Researcher: The target is the molybdopterin synthase sulfur carrier subunit from unclassified Desulfobacteraceae.

Target sequence: MDKASKVETTFYGLLKRVFQEEKKQVDLSKALNIRTLLLGLCNSRERHDRIFDEYGNVRQNISIFINGRNILFLKGLETELNAGDSVAIFPPMAGG

Starting binder: DRSKEELRRLFNKFKKFLDQLSSLMSPEVRDRIESRLEFAEDEEDAEEAVSVLYQLAQHVDFSSSQADEFIKLLEEFLEYIEELEQ

Modelled complex:
């Protein structure tokens, strides 16, 4: 714990209510990349189902940025986390 | 009313953001986007704008300053939608 570093995760829109926070500090000892970060954040069925589809993939219409870059232009869910990283998660756009 | 004035302000900011991206898209793509942003009257129009923003993020690798502006704009639209649903 004395060497633990943190990543700041910011939730936008409806995700603020789902996660009951706007910003959350997450310990890097428990999150190595974007995938593990999301899995750790989704500690209930409601949180899980808002982020992941039935196949265990992140829902297609969620946007995730790390330090201002869309992870689609990095390694996607396998993008590694470093101390002080800032992750922004935007909600899925449900149809009508 | 003030809600519609705010939405039109956001649409104007979005259109100015698109101007900054003009070198990254063809005139045909720009025209398609502009047609999807034709109306700024209600929540459905705001949701369409958010849908367009998400699609831009999937296909355009923003510079650092473009990403900052994108995030602020998207946040403002999402807040607008959230306020209407209260």
């Amino acid at each position: 714990m004395d060497k633990a570093s943190k990543v700041e995760t910011t939730f936008y829109g409806l995700l603020k209510r789902v996660f009951q926070e706007e910003k959350k500090q997450v310990d890097l000892s428990k999150a190595l990349n974007i995938r593990t970060l999301l899995l750790g954040l989704c500690n209930s069925r409601e949180r899980h189902d808002r982020i992941f589809d039935e196949y265990g993939n992140v829902r297609q219409n969620i946007s995730i940025f790390i330090n201002g870059r869309n992870i689609l232009f990095l390694k996607g869910l396998e993008t590694e986390l470093n101390a002080g990283d800032s992750v922004a998660i935007f909600p899925p756009m449900a149809g009508g | 009313d003030r809600s519609k004035e705010e939405l039109r302000r956001l649409f104007n900011k979005f259109k100015k953001f698109l101007d900054q991206l003009s070198s990254l898209m063809s005139p045909e793509v720009r025209d398609r986007i502009e047609s999807r942003l034709e109306f700024a009257e209600d929540e459905e129009d705001a949701e369409e704008a958010v849908s367009v923003l998400y699609q831009l993020a999937q296909h355009v690798d923003f510079s650092s300053s473009q990403a900052d502006e994108f995030i602020k704009l998207l946040e403002e639209f999402l807040e607008y939608i959230e306020e209407l649903e209260q």

Modeller: All structures and effects here come from computation, and none from experiment.

Researcher: What happens with Y54H in the binder's third helix, together with F70R and L74F in its fourth?

Modeller: This mutant is predicted to be very harmful, and it has no reliable placement on the target. In the starting design, Y54 lies against target N61, F90, P91 and M93 and hydrogen-bonds to the P91 backbone, while binder F70 and L74 cover target F65 and F90. Putting a charge on that oily surface could be costly, but the swaps can't be judged separately.

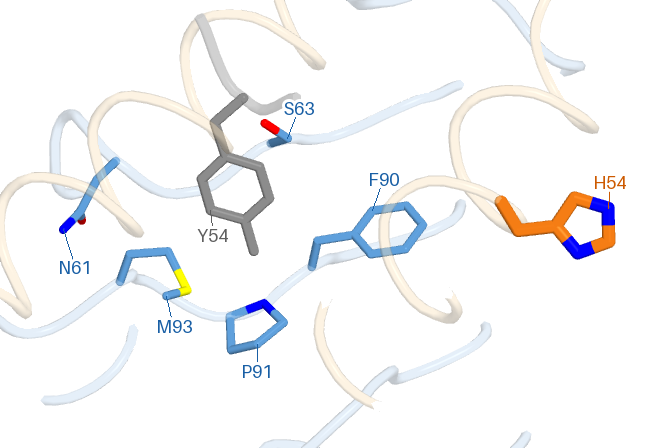
Y54H laid onto the earlier pose, with the old side chain gray, the new one orange and target N61, S63, F90, P91 and M93 blue. In every panel, a dashed line is a polar contact in that particular model; the text follows the consensus of the predictions, so the two can differ.

Researcher: And D61W, in the loop between those helices, with E75Y in helix 4?

Modeller: The pair is computed to be strongly unfavorable, again without a trustworthy pose. Binder D61 forms a salt bridge with target R69 and touches F73, and binder E75 rests on target Y12. Tryptophan cannot make that salt bridge, which may contribute. The starting design remains the baseline.

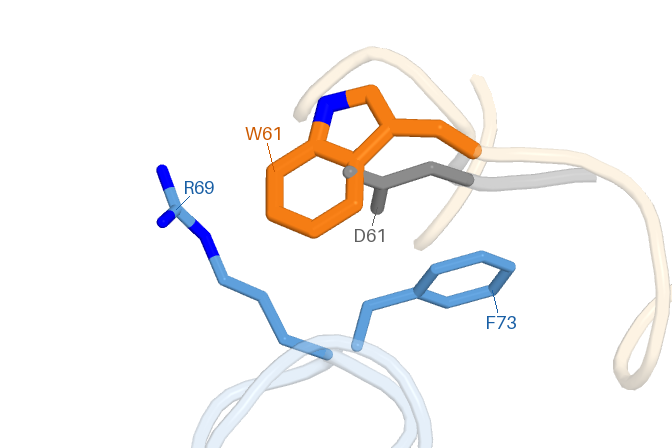
D61W with target R69 and F73.

Researcher: What about F70L and L78I, both in helix 4?

Modeller: They are predicted to be harmless, with no real gain, so neither is kept. Leucine still meets target F65, and isoleucine retains target F90 while trading P91 for M93. Binder A57 also reaches target F65, and binder E82 reaches G13 and the L14 backbone. Similar hydrophobic side chains seem acceptable here.

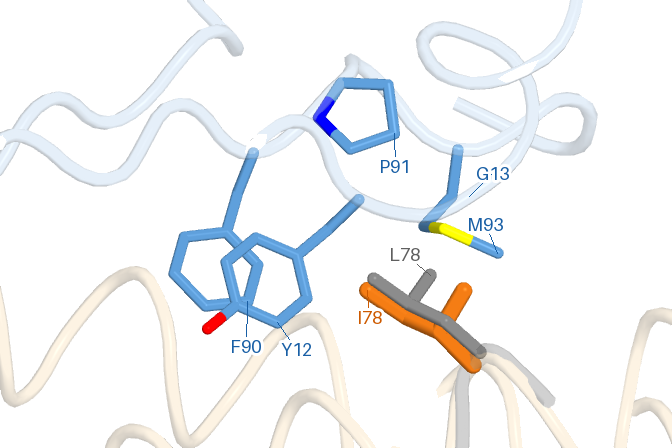
L78I with target Y12, G13, F90, P91 and M93.

Researcher: How does V50G in helix 3 fare with E75D?

Modeller: That mutant is predicted to bind more tightly and becomes the baseline. Glycine gives up most of valine's contact with target M93. Aspartate stays against target Y12, but the shorter side chain no longer holds a negative charge close to target E22. Less repulsion is a plausible reason, though neither swap is isolated.

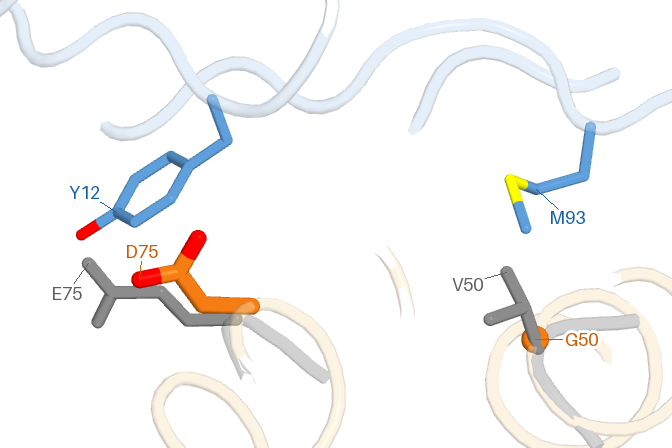
E75D and V50G with target Y12 and M93.

Researcher: Suppose the binder takes D61E, L74Q and L78F.

Modeller: Predicted binding is much weaker, so all are dropped. E61 preserves the contacts with target R69 and F73, Q74 still touches target F90, and F78 adds target P92 to leucine's partners. However, binder Y54 loses target F90, M93 and its hydrogen bond to P91. A bulkier ring may displace it, and polar glutamine may be a poor cover for F90.

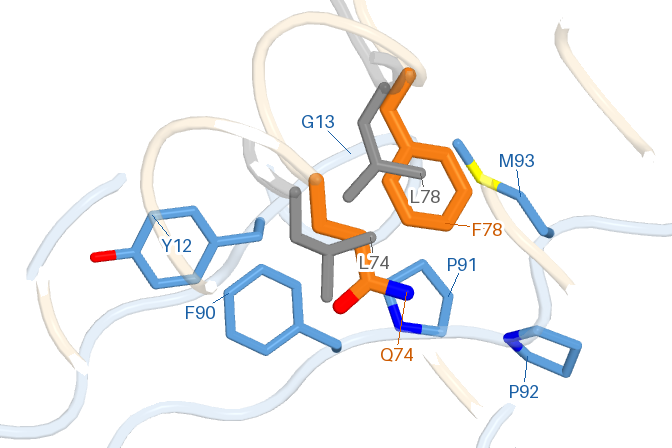
L78F and L74Q with target Y12, G13, F90, P91, P92 and M93.

Researcher: What does A57K do in helix 3?

Modeller: It is computed to be highly unfavorable and is discarded. The alanine sits near enough for its backbone to hydrogen-bond with target N70, whereas lysine leaves no dependable pose. A long, charged side chain probably fits badly at such close range.

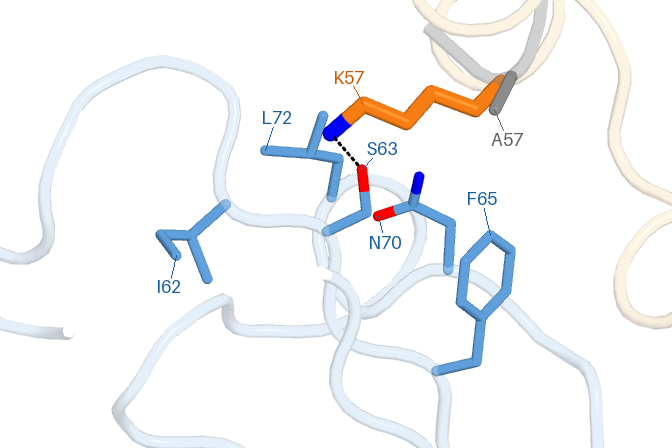
A57K with target I62, S63, F65, N70 and L72.

Researcher: And Y54Q on its own?

Modeller: This swap is predicted to be helpful and joins the baseline. Glutamine gives up the ring's packing against target N61, F90, P91 and P92, but keeps the M93 contact and the hydrogen bond to the P91 backbone. It adds hydrogen bonds to target S63 and the M93 backbone, and binder L74 now reaches M93 too. An amide can both donate and accept hydrogen bonds, which seems to suit these polar groups better than a large ring does.

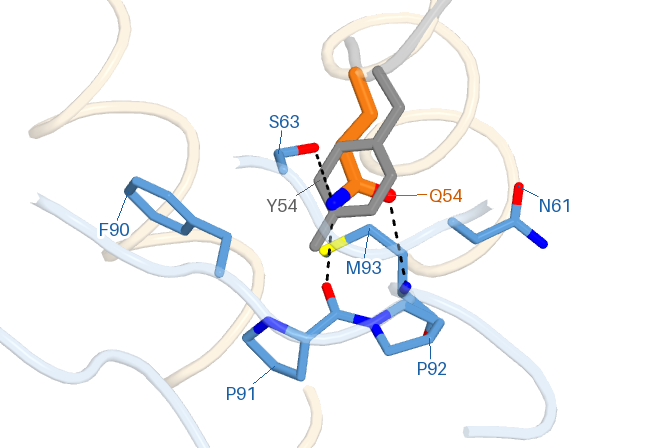
Y54Q with target N61, S63, F90, P91, P92 and M93.

Researcher: What comes of I71F in helix 4?

Modeller: Predicted binding is about the same, so isoleucine stays. The ring keeps target F90 and adds F65, G68 and A88, but leaves Y12, while binder Q54 loses its hydrogen bond to target S63. The gains and losses may cancel.

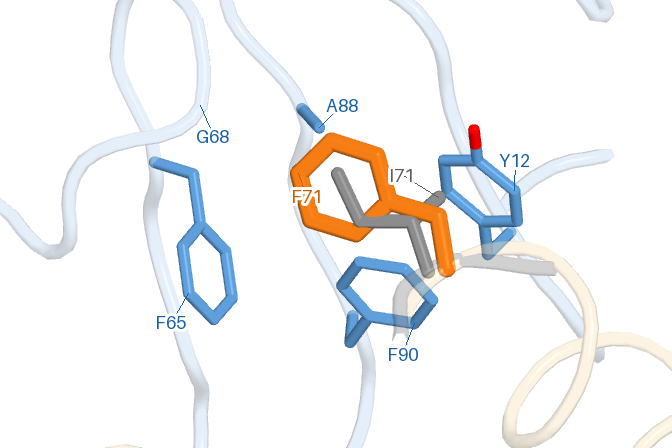
I71F with target Y12, F65, G68, A88 and F90.

Researcher: How about L53M in helix 3?

Modeller: It is computed to be favorable and is carried forward. Neither leucine nor methionine touches the target consistently, although binder I71 gains contact with target F65. Flexible methionine might let the helices settle differently, but the contacts offer no direct explanation.

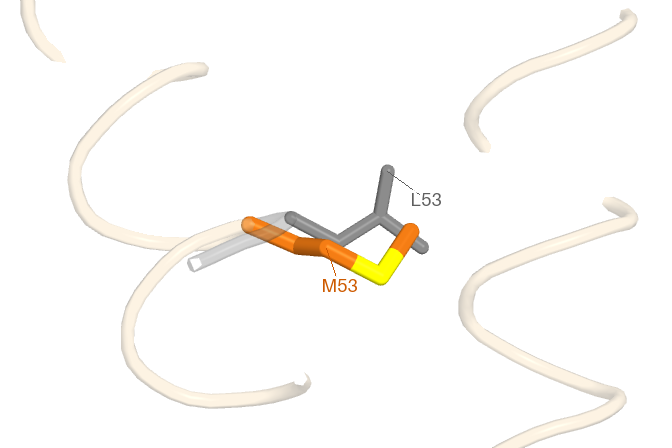
L53M, with no target residue close enough to draw.

Researcher: What if A57L and I71F come together?

Modeller: The mutant is predicted to bind more weakly and is set aside. Beyond target F65 and N70, L57 now reaches S63 and M93, and F71 adds target Y12, G68 and A88. Binder D75 even gains a salt bridge with target K16. Yet binder Q54 loses its hydrogen bond to target P91, Q58 leaves target L72, and F70 leaves target F65. The added bulk seems to disturb the existing fit.

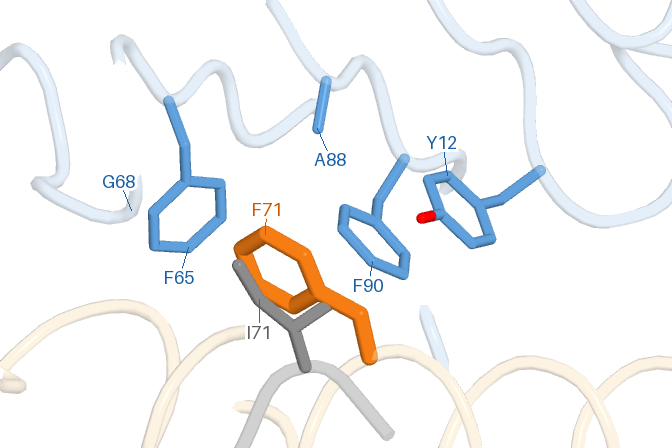
I71F with target Y12, F65, G68, A88 and F90.

Researcher: What about F17L in helix 1, F39K in a loop and D45S in helix 3?

Modeller: Together they are predicted to be harmless, but they bring no benefit and aren't kept. None of these binder positions has a lasting contact with the target before or after, which probably explains the tolerance.

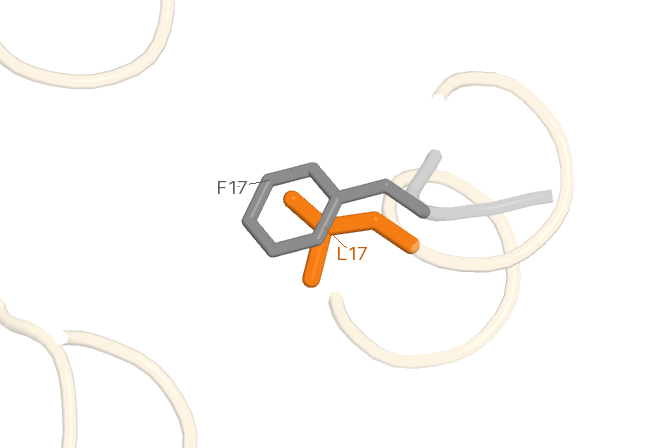
F17L, with no target residue near enough to show.

Researcher: And E47D in helix 3 with L78D?

Modeller: That combination is computed to be severely unfavorable. The shortened D47 only grazes target M93 and A94, which glutamate lies against. D78 keeps target Y12, hydrogen-bonds to the G13 backbone and forms a salt bridge with K16, but abandons leucine's contacts with F90, P91 and M93. Binder I71 and L74 also lose target F65 and M93, respectively. New polar contacts apparently can't repay the lost hydrophobic packing, and the baseline stands.

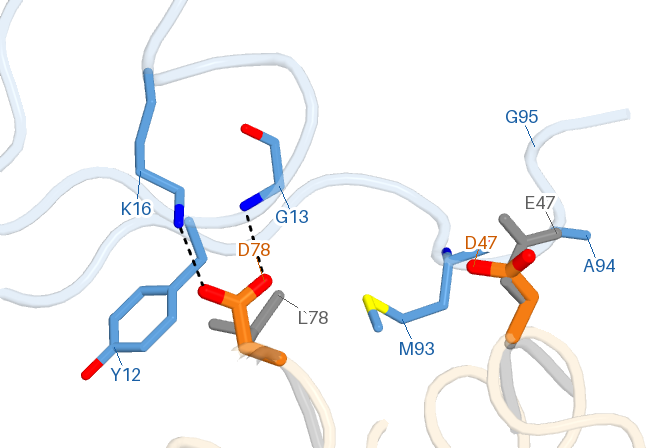
L78D and E47D, with the old binder laid onto the new pose, beside target Y12, G13, K16, M93, A94 and G95.

Researcher: What does S64R do at the start of helix 4?

Modeller: Its computed effect is neutral, so serine stays. Arginine reaches target N67, where serine has no regular partner, but this contact alone seems to be worth little.

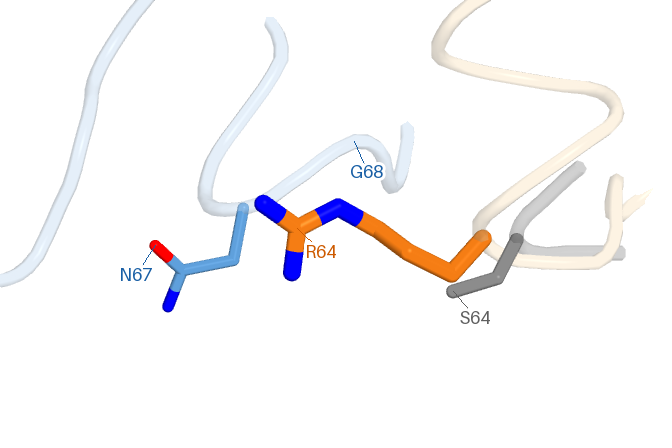
S64R with target N67 and G68.

Researcher: How does I71F alone fare now that the baseline has M53?

Modeller: It is predicted to be harmless and no better, and is left out. Isoleucine already touches target F65 and F90, so the ring adds only G68 and A88, apparently without benefit.

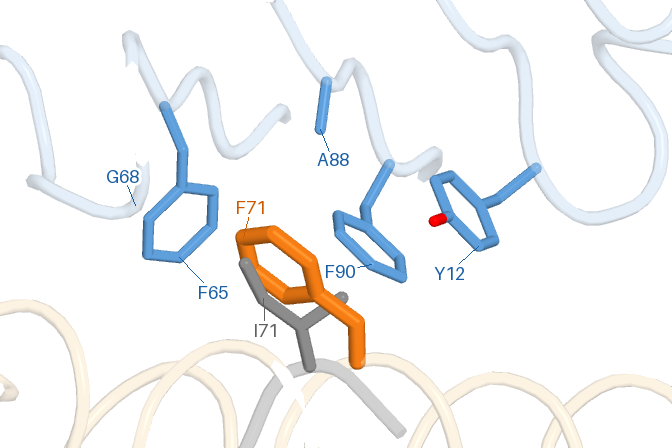
I71F beside target Y12, F65, G68, A88 and F90.

Researcher: What about Q58N in helix 3, with S64R and A67G in helix 4?

Modeller: Tighter binding is predicted, and all three enter the baseline. N58 keeps glutamine's contact with target L72 and adds a hydrogen bond to target N70. R64 reaches target N67, while G67 largely gives up alanine's contact with target G68. Since S64R alone is neutral, the shorter amide or the room left by glycine may matter more, but neither is tested alone.

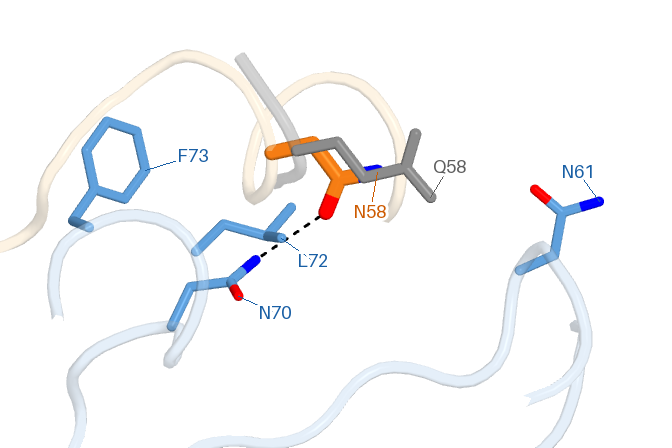
Q58N with target N61, N70, L72 and F73.

Researcher: And V52I in helix 3 with I71F?

Modeller: This mutant is predicted to bind far more weakly, so it is dropped. Binder position 52 has no stable target contact with either side chain. F71 keeps target F65 and F90 and trades Y12 for G68 and A88. A similar exchange is neutral on an earlier baseline, so these contacts don't explain the size of the loss.

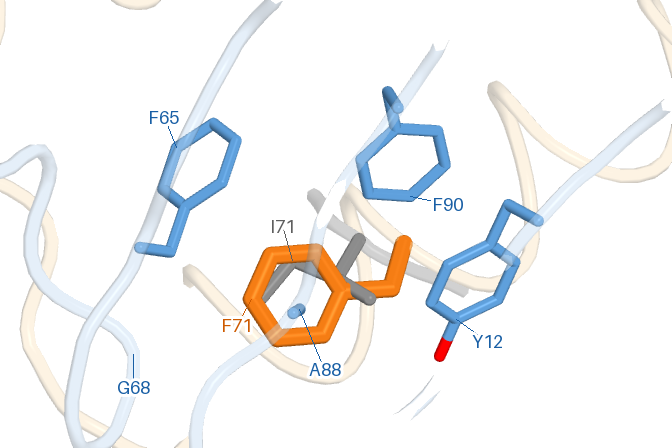
I71F near target Y12, F65, G68, A88 and F90.

Researcher: What does I71F do on this baseline without V52I?

Modeller: It is predicted to be very harmful, so V52I isn't needed for a large loss. The ring makes the same exchange, and binder E82 loses both target G13 and its hydrogen bond to the L14 backbone. Perhaps the swaps at binder positions 58, 64 and 67 create a fit less able to absorb a ring. Isoleucine stays.

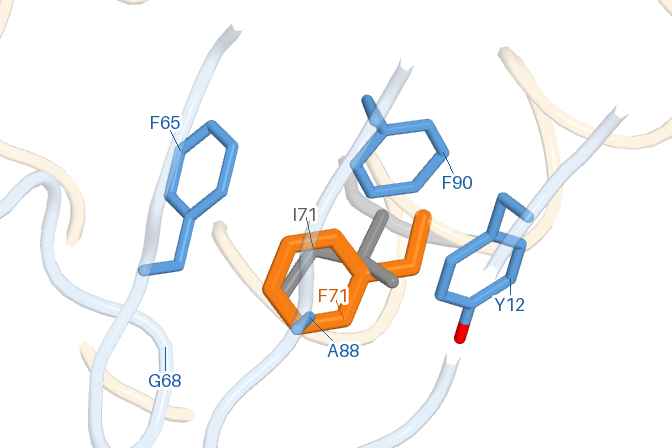
I71F among target Y12, F65, G68, A88 and F90.

Researcher: How does the pair A57L and I71F fare here?

Modeller: It is computed to be strongly unfavorable and isn't adopted. L57 adds target M93, F71 adds target G68 and A88 while keeping Y12, and binder D75 again pairs with target K16. But the hydrogen bonds from binder Q54 to target P91 and from binder N58 to target N70 disappear, and binder F70 leaves target F65. Extra packing again seems to come at the expense of established contacts.

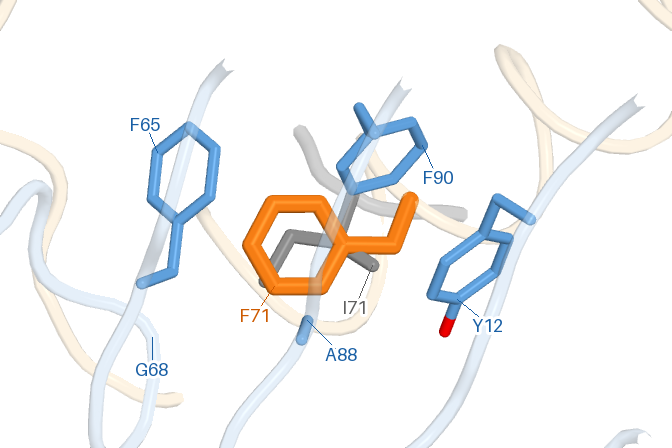
I71F alongside target Y12, F65, G68, A88 and F90.

Researcher: And A57L by itself?

Modeller: Much weaker binding is predicted, so alanine remains. Leucine has the same contacts, with target F65 and through its backbone with N70. Its neighbor N58, however, loses target N70 and L72, and binder E82 loses target G13. Given the lysine result too, size looks like the problem at this position.

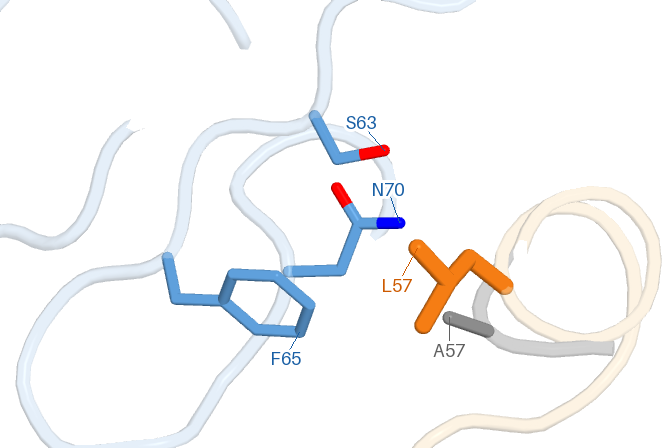
A57L with target S63, F65 and N70.

Researcher: Which design is best overall?

Modeller: The baseline carrying V50G, L53M, Y54Q, Q58N, S64R, A67G and E75D. It is predicted to bind far more tightly than the starting design, with a confidently modelled interface.

Final binder: DRSKEELRRLFNKFKKFLDQLSSLMSPEVRDRIESRLEFAEDEEDAEEAGSVMQQLANHVDFSRSQGDEFIKLLDEFLEYIEELEQ

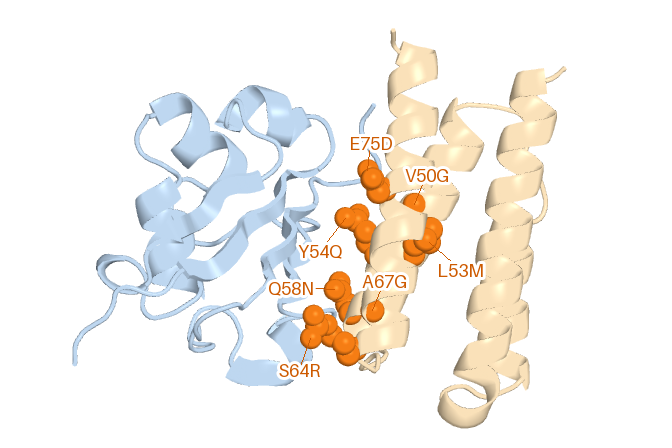
The final complex, with the target pale blue, the binder pale orange and the side chains that differ from the start as orange spheres.

Researcher: What does this target want from a binder?

Modeller: The predictions favor hydrophobic side chains at binder positions 70, 71, 74 and 78, covering target Y12, F65, F90, P91 and M93. Isoleucine suits 71 and leucine suits 74 and 78, while leucine at 70 and isoleucine at 78 are tolerated together.

Around that patch, they favor well-placed polar groups. Binder Q54 hydrogen-bonds to target S63 and the backbones of N61, P91 and M93, and binder N58 bonds to target N70 beside a small A57. Binder D61 pairs with target R69, the short D75 touches target Y12 while staying clear of E22, and binder E82 meets the target's L14 backbone. The glycines at binder 50 and 67 arrive only with other swaps, so their own value is uncertain, and M53 seems to help indirectly.

The predictions argue against lysine or leucine at binder 57 and against phenylalanine at 71, which is neutral at best. Mutants that put charged or polar residues at 70, 74 or 78 also fare badly, though each carries other swaps. Added contacts often bring no predicted gain, especially when they displace existing hydrogen bonds or hydrophobic packing.